Client: An exposed methionine marks this site on the target, a bacterial sulfotransferase domain-containing protein. How does the minibinder meet it?

Target: MAGEIVIVSGLPRSGTSMMMRMLSADGMEVAVDNERKADEDNPCGYYELEQVKQIREDNAWLDELGGKVVKMISMLLFDLPSDRKYKIIFMKRDLNEILASQRVMLQRRGEQAAADNPEMETIFGKHLAEIKKWLGEQPNIEVIYVNYRDILDKPLESAGLVARFLGSGRDAEKMASVVDPSLYRQRSSGQGVVPADKGPERQADESEKEKIEEQLKALGYM

Starting binder: SKAKELEKQIEKLDKEFKKYMEEKSKELEEARKNAKSKKEKKEAKELYDEFEDYFQNYKIQKFFLQRALAKAKGDDAAADEVVRVWMVDFVFLN

Structure prediction before any mutation:
Amino acid sequence: MAGEIVIVSGLPRSGTSMMMRMLSADGMEVAVDNERKADEDNPCGYYELEQVKQIREDNAWLDELGGKVVKMISMLLFDLPSDRKYKIIFMKRDLNEILASQRVMLQRRGEQAAADNPEMETIFGKHLAEIKKWLGEQPNIEVIYVNYRDILDKPLESAGLVARFLGSGRDAEKMASVVDPSLYRQRSSGQGVVPADKGPERQADESEKEKIEEQLKALGYM
Amino acid sequence: SKAKELEKQIEKLDKEFKKYMEEKSKELEEARKNAKSKKEKKEAKELYDEFEDYFQNYKIQKFFLQRALAKAKGDDAAADEVVRVWMVDFVFLN
């Protein structure tokens, strides 16, 4: 009745948004929040659905996702109900590259830089081991692991693996066409020279300001 | 004790964060309100980006302290929940 739910997952900063763009370029329907829109000058859009955060408490919205792709970070996967079928594209990226991006953010304060390397590596490593084991035990879930670096180096081959995993009607050439290694190599180097964002740096966005103000209200600062 | 030390560090971090946010929210509001030219709008965006970076750094630091506090109390389930909450919030803000 309902089709399989396609999930793009992984740790934060593992390339999940790039994979969402590849699938969108192929013509897959993406499940995103209508109140978050991609900027036409910035094709990296958000590709997020607010309801994923509440999956532990409310999963009924999954019934509207058959045949669509949704982005969910790996920690949320443990809460997927077993009475639906999933195909998960799990993005893998060198943990050192992920941690280098986090370390740059912390070093801007000049504090806690030494404290985050071994603790974060342990936290992420434990999580990746647990989620990989858990996914392998779920009969309702099929998983493909896709390497971030492989997409950048050989985009058509990686898109081909994803297309075969998803089945008929997928166009690996369209998926590969949106991969621009020069943009991702700059960010994946962890040099910290990337401005806060190339796309968002055009001007202060009313939507971005409103979002931050909402979070500040929730925390009691406004 | 170790737990009491971590509680004090969290209190200090939260107090510093509150003072920073009170000052910077006013500064950003004024910059946005008065920004009319493209140059002025770009300067306002730079303040917004600095604000965002500080906010993200605050959340990461608080995450480490909260997890360490839970572990110092021997509460592994609470430490795991701190990780889950942080990972969910981090994706939302990326």

Consultant: The binder's third helix covers that residue, target Met75, while its first two helices reach the target's C-terminal stretch. All structures here, and all verdicts on whether binding rises, falls or holds, are computed rather than measured.

Client: With that design as the baseline, how would you characterise the impact of F51L with E81H on the bound state?

Consultant: Binder Phe51, in helix 2, rests against target Ile212 and Leu216; Glu81, in helix 3, forms a salt bridge with target Arg56. The bound state is predicted to be destabilised. No reliable pose emerges, and either lost packing or lost charge pairing could be responsible.

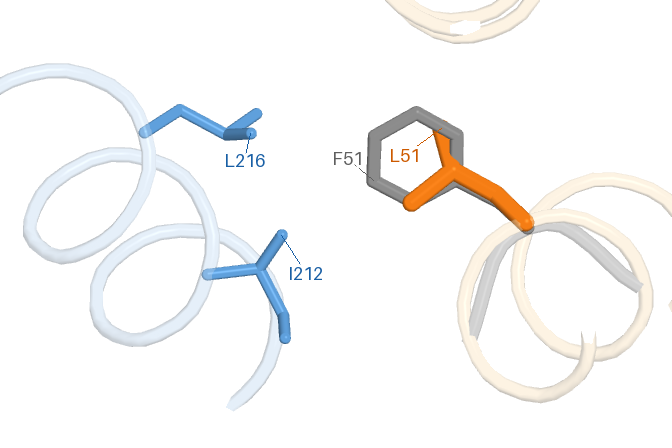
F51L overlaid on the earlier pose near target Ile212 and Leu216, with the old side chain gray, the new one orange and target residues blue. Throughout, dashed lines are the polar contacts of just the one model drawn; the description keeps to bonds found in a majority of the models.

Client: Is E81D alone worth it?

Consultant: This shortens the acid paired with target Arg56. Probably not; binding is predicted to fall. The pose is uncertain, but aspartate may lack the reach for that bridge.

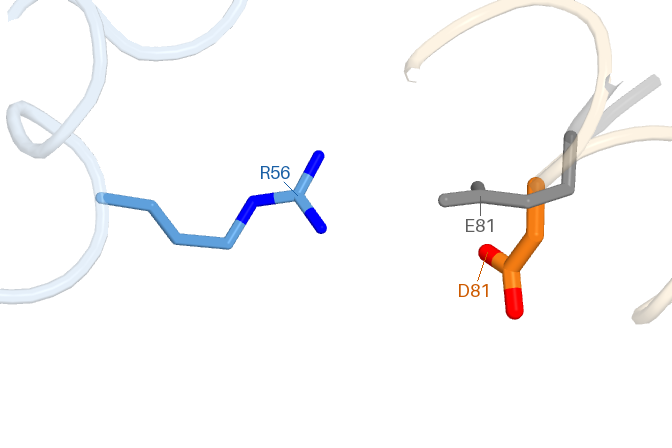
E81D beside target Arg56.

Client: Tag V83F as better, worse or a tie.

Consultant: Binder Val83, in helix 3, touches target Ile123. Better, by prediction, so this becomes the baseline. Phenylalanine also reaches target Met75, Phe124 and His127. Filling that largely nonpolar patch apparently outweighs losing binder Asp80's salt bridge to target Lys126.

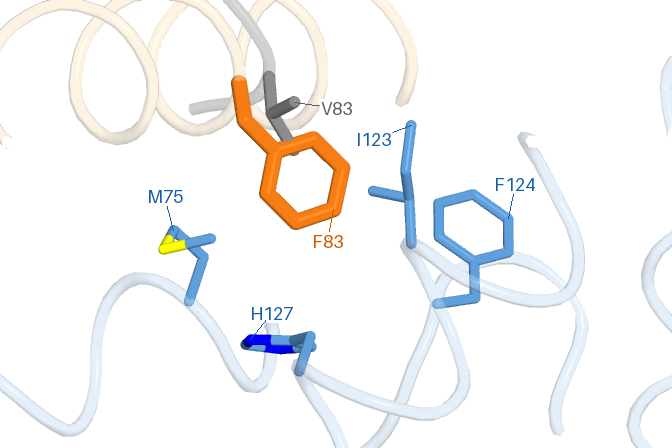
V83F among target Met75, Ile123, Phe124 and His127.

Client: What does M87W do to the bound state?

Consultant: One turn along, binder Met87 nestles among target Pro12, Ile73, Met75, Phe124 and His127. The modelled complex is greatly destabilised. There is no dependable pose, though the rigid indole is plausibly too bulky for this pocket.

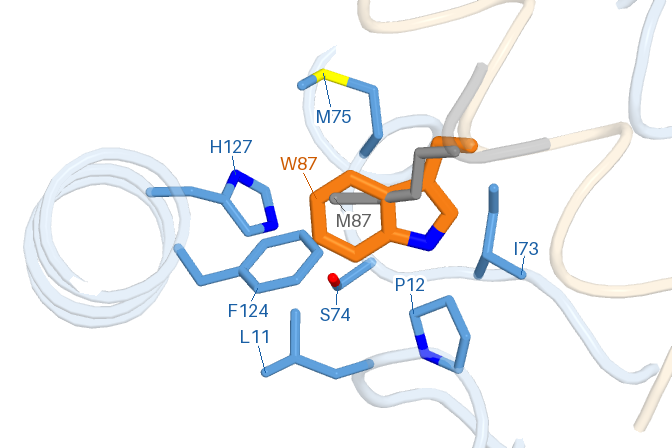
M87W among target Pro12, Ile73, Met75, Phe124 and His127.

Client: I'm thinking about R84I. Worth it?

Consultant: Binder Arg84, in helix 3, pairs with target Asp79 and lies against Met75 and the like-charged Arg56. No; predicted binding falls sharply. Without a trustworthy pose, I can only infer that the salt bridge and long side chain matter more than the nearby repulsion.

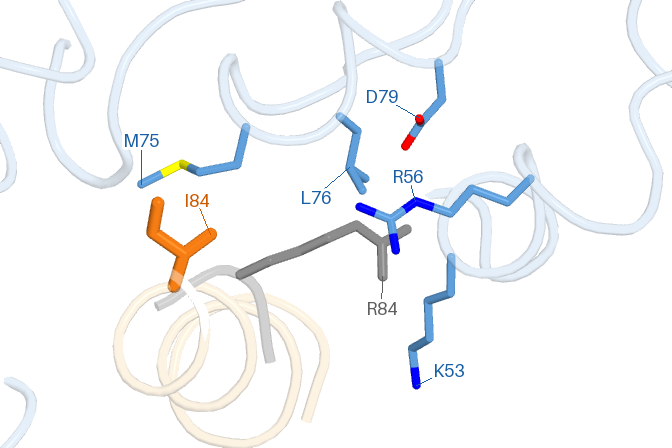
R84I near target Arg56, Met75 and Asp79.

Client: Better, worse or tie for F64L?

Consultant: Binder Phe64, in helix 2, contacts target Asn117, Glu119 and Met120. Better in the prediction, and carried forward. Leucine keeps target Met120, although binder Ile60 loses target Leu106 and binder Met87 loses target Phe124. A smaller hydrophobe may suit this partly polar edge, but the contacts don't settle it.

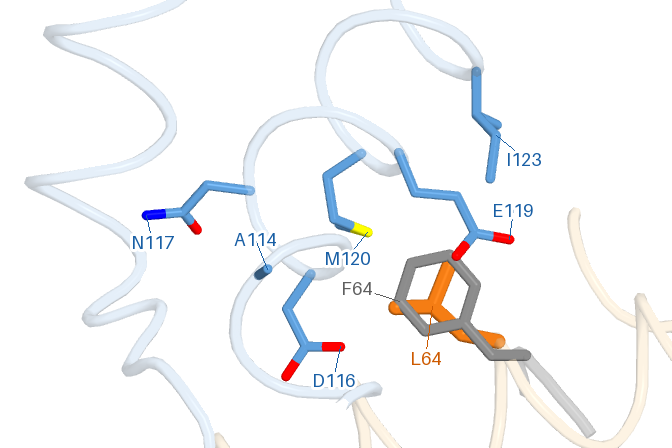
F64L beside target Asn117, Glu119 and Met120.

Client: How does K18E affect the bound state?

Consultant: Binder Lys18, in helix 1, leans on target Tyr221. The computed stability is essentially unaltered, so the baseline stays. Glutamate only grazes the ring, suggesting that this contact contributes little.

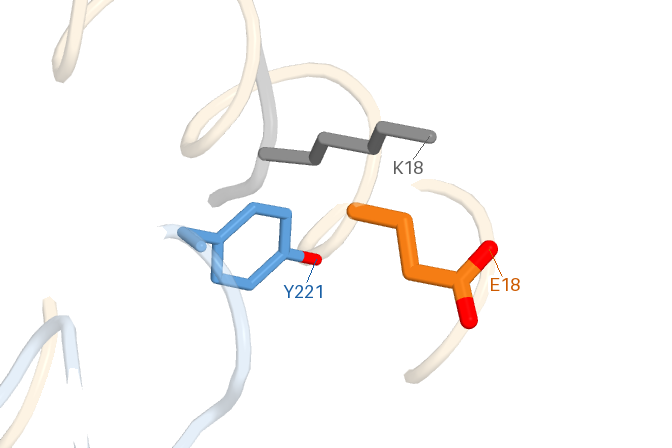
K18E beside target Tyr221.

Client: Is a trial of E52I with F90Q worthwhile?

Consultant: Binder Glu52, in helix 2, touches target Ile212; Phe90, in helix 3, meets target Pro12, Arg13 and Gln102. Probably, yes. A gain in binding is predicted, and both edits join the baseline. Isoleucine offers target Ile212 a nonpolar partner, while glutamine retains only target Pro12. The pose shifts, bringing binder Ser25 onto target Tyr221 and binder Tyr48 onto target Met222, and taking binder Phe51 off Ile212. Neither edit can be credited alone.

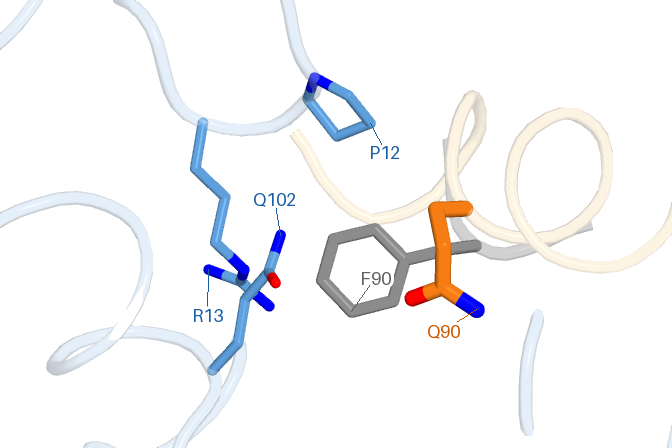
F90Q near target Pro12, Arg13 and Gln102.

Client: Which tag does D49H get?

Consultant: Binder Asp49, in helix 2, makes a salt bridge with target Lys209. A predicted tie, so it isn't kept. Histidine lies against that lysine and hydrogen-bonds to it, perhaps an even exchange.

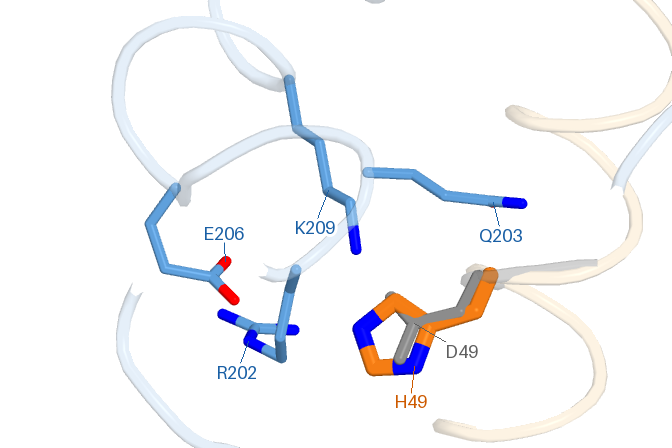
D49H near target Glu206 and Lys209.

Client: How would you describe the bound state after L93W?

Consultant: Binder Leu93, in the terminal loop, touches target Glu208 and Ile212, and its backbone hydrogen-bonds to target Arg13. It is predicted to be about as stable, and leucine stays. Tryptophan merely brushes Arg13 and Glu208, so its extra surface seems to go unused.

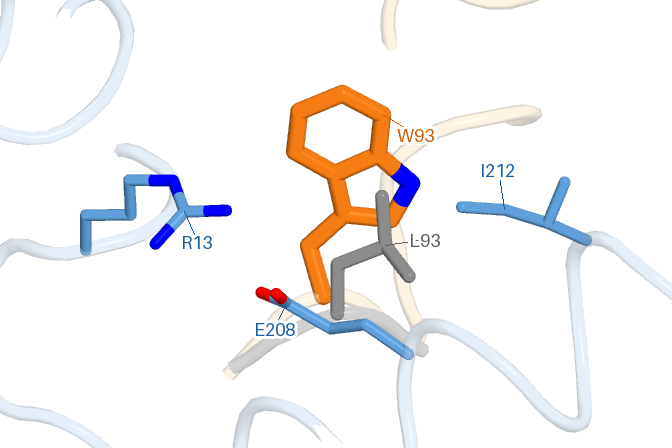
L93W near target Arg13, Glu208 and Ile212.

Client: Would V91Q be worth making?

Consultant: Binder Val91, at the end of helix 3, contacts target Ile73. Probably, yes; stronger binding is expected, and this becomes the baseline. Glutamine hydrogen-bonds to target Glu48 and the backbone of Lys71 and Ile73, while lying against Val52, Lys53 and Ile73. Its amide, both donor and acceptor, likely satisfies polar groups that valine cannot.

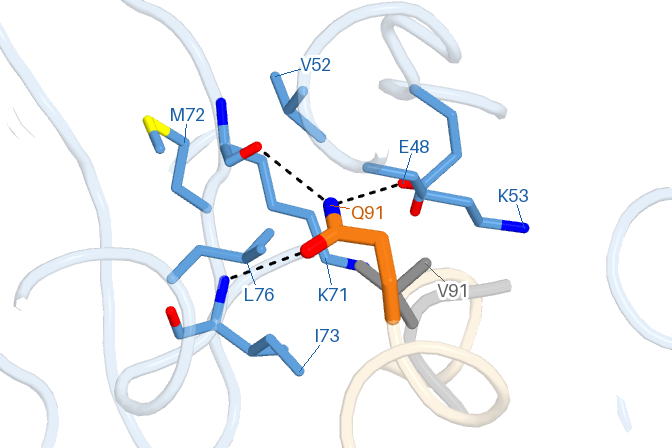
V91Q among target Glu48, Val52, Lys53, Lys71 and Ile73.

Client: Tag M87G with D89H: better, worse or tie?

Consultant: Binder Met87 now sits against target Pro12, Ile73, Met75 and His127, and Asp89, on the same binder helix, hydrogen-bonds to target Gln215. Worse, as modelled. Glycine hardly reaches Ile73 and Met75, and histidine bonds to Gln215 through its own backbone. An emptied pocket and a floppier helix are plausible causes, though D89H may contribute.

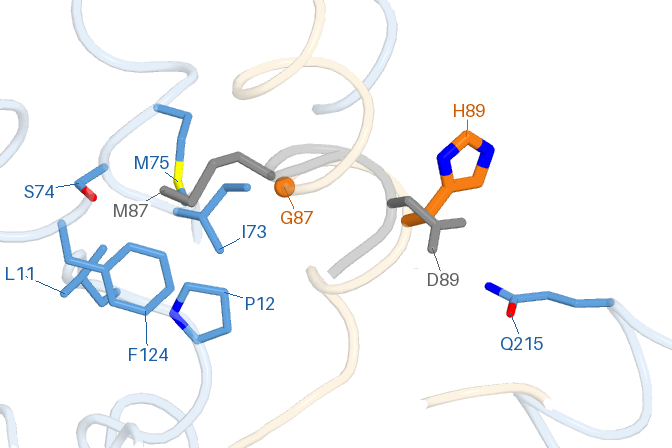
M87G and D89H with target Pro12, Ile73, Met75 and Gln215.

Client: What is the impact of E22D on the bound state?

Consultant: Binder Glu22, in helix 1, just skims target Tyr221. The prediction leaves the bound state effectively unaltered, and the baseline stands. Aspartate is equally peripheral, which probably explains it.

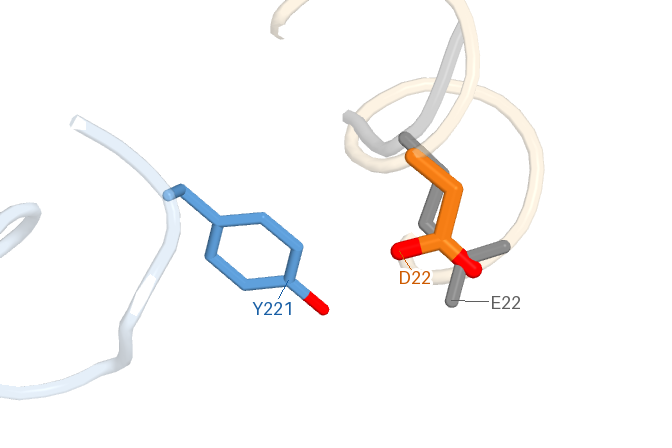
E22D beside target Tyr221.

Client: How about Y48R? Worth it?

Consultant: Binder Tyr48, in helix 2, lies against target Lys209, Glu213 and Met222, hydrogen-bonding to Glu213. Not for binding; no real change is expected, so tyrosine stays. Arginine forms salt bridges with target Glu206 and Glu213 but gives up Met222. Such charge pairs compete with water and may only repay the lost packing.

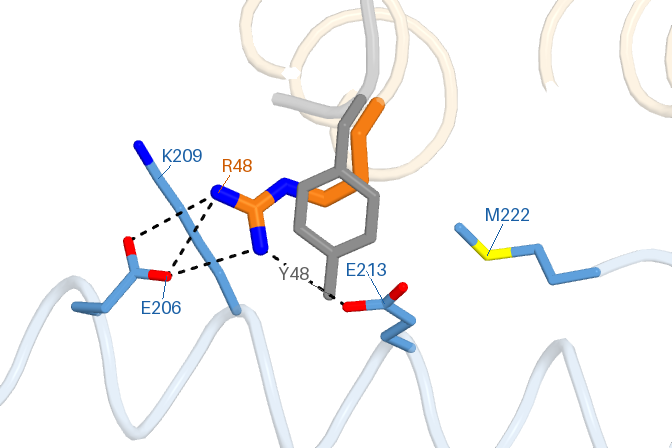
Y48R among target Glu206, Lys209, Glu213 and Met222.

Client: What tag fits F51I with M87L?

Consultant: Binder Phe51 now touches target Leu216 and Met222, while binder Met87 still occupies the pocket beside target Met75. Better, by prediction, and both are kept. Isoleucine makes only faint contact with Leu216 and Met222; leucine holds target Pro12, Met75 and His127. Binder Ser25 gains a hydrogen bond to target Met222's backbone, and binder Lys45 pairs with target Glu206. Leucine may fill the pocket with less flexibility to lose, or isoleucine may let the helices settle; this trial cannot separate them.

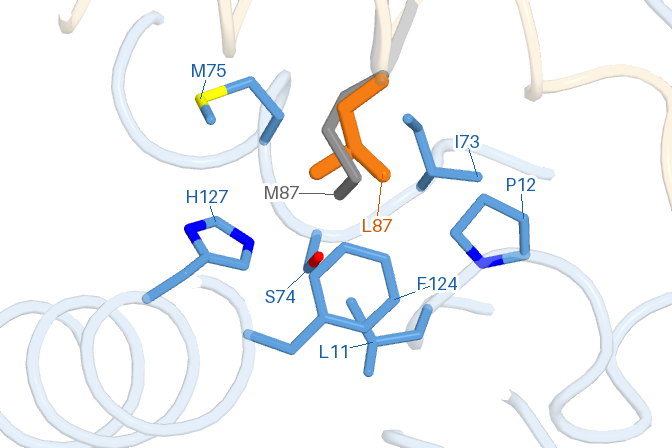
M87L among target Pro12, Met75 and His127.

Client: Which design is best overall?

Consultant: That last variant, predicted to bind far better than the start. It carries F51I, E52I, F64L, V83F, M87L, F90Q and V91Q.

Final binder: SKAKELEKQIEKLDKEFKKYMEEKSKELEEARKNAKSKKEKKEAKELYDEIIDYFQNYKIQKFLLQRALAKAKGDDAAADEVFRVWLVDQQFLN

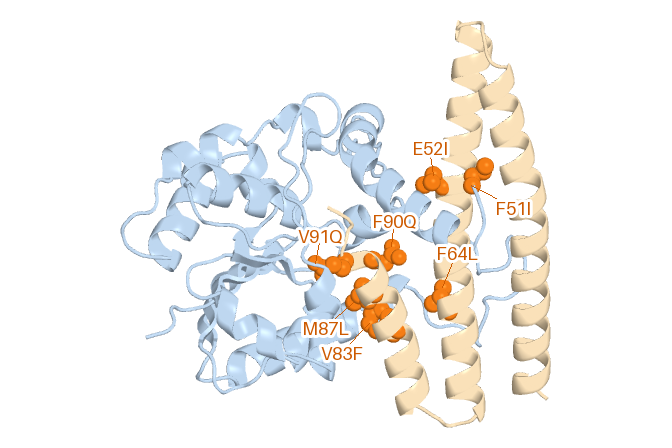
The final complex, with the target pale blue, the binder pale orange and side chains that differ from the start as orange spheres.

Client: So what does this target want from a binder?

Consultant: The predictions favor a hydrophobic centre on helix 3, with an aromatic at binder position 83 and a medium-sized nonpolar residue at 87, facing target Met75 and His127. Around it they favor long polar side chains: Glu81 for target Arg56, Arg84 for target Asp79, and Gln91 for target Glu48 and nearby backbone. On helix 2 they prefer leucine to phenylalanine at 64. Binder Ile51, Ile52, Leu87 and Gln90 have support only from paired edits, and the changes tried at 18, 22, 48, 49 and 93 make little difference. They argue against shortening Glu81, swapping Arg84 for isoleucine, or putting tryptophan, and probably glycine, at 87.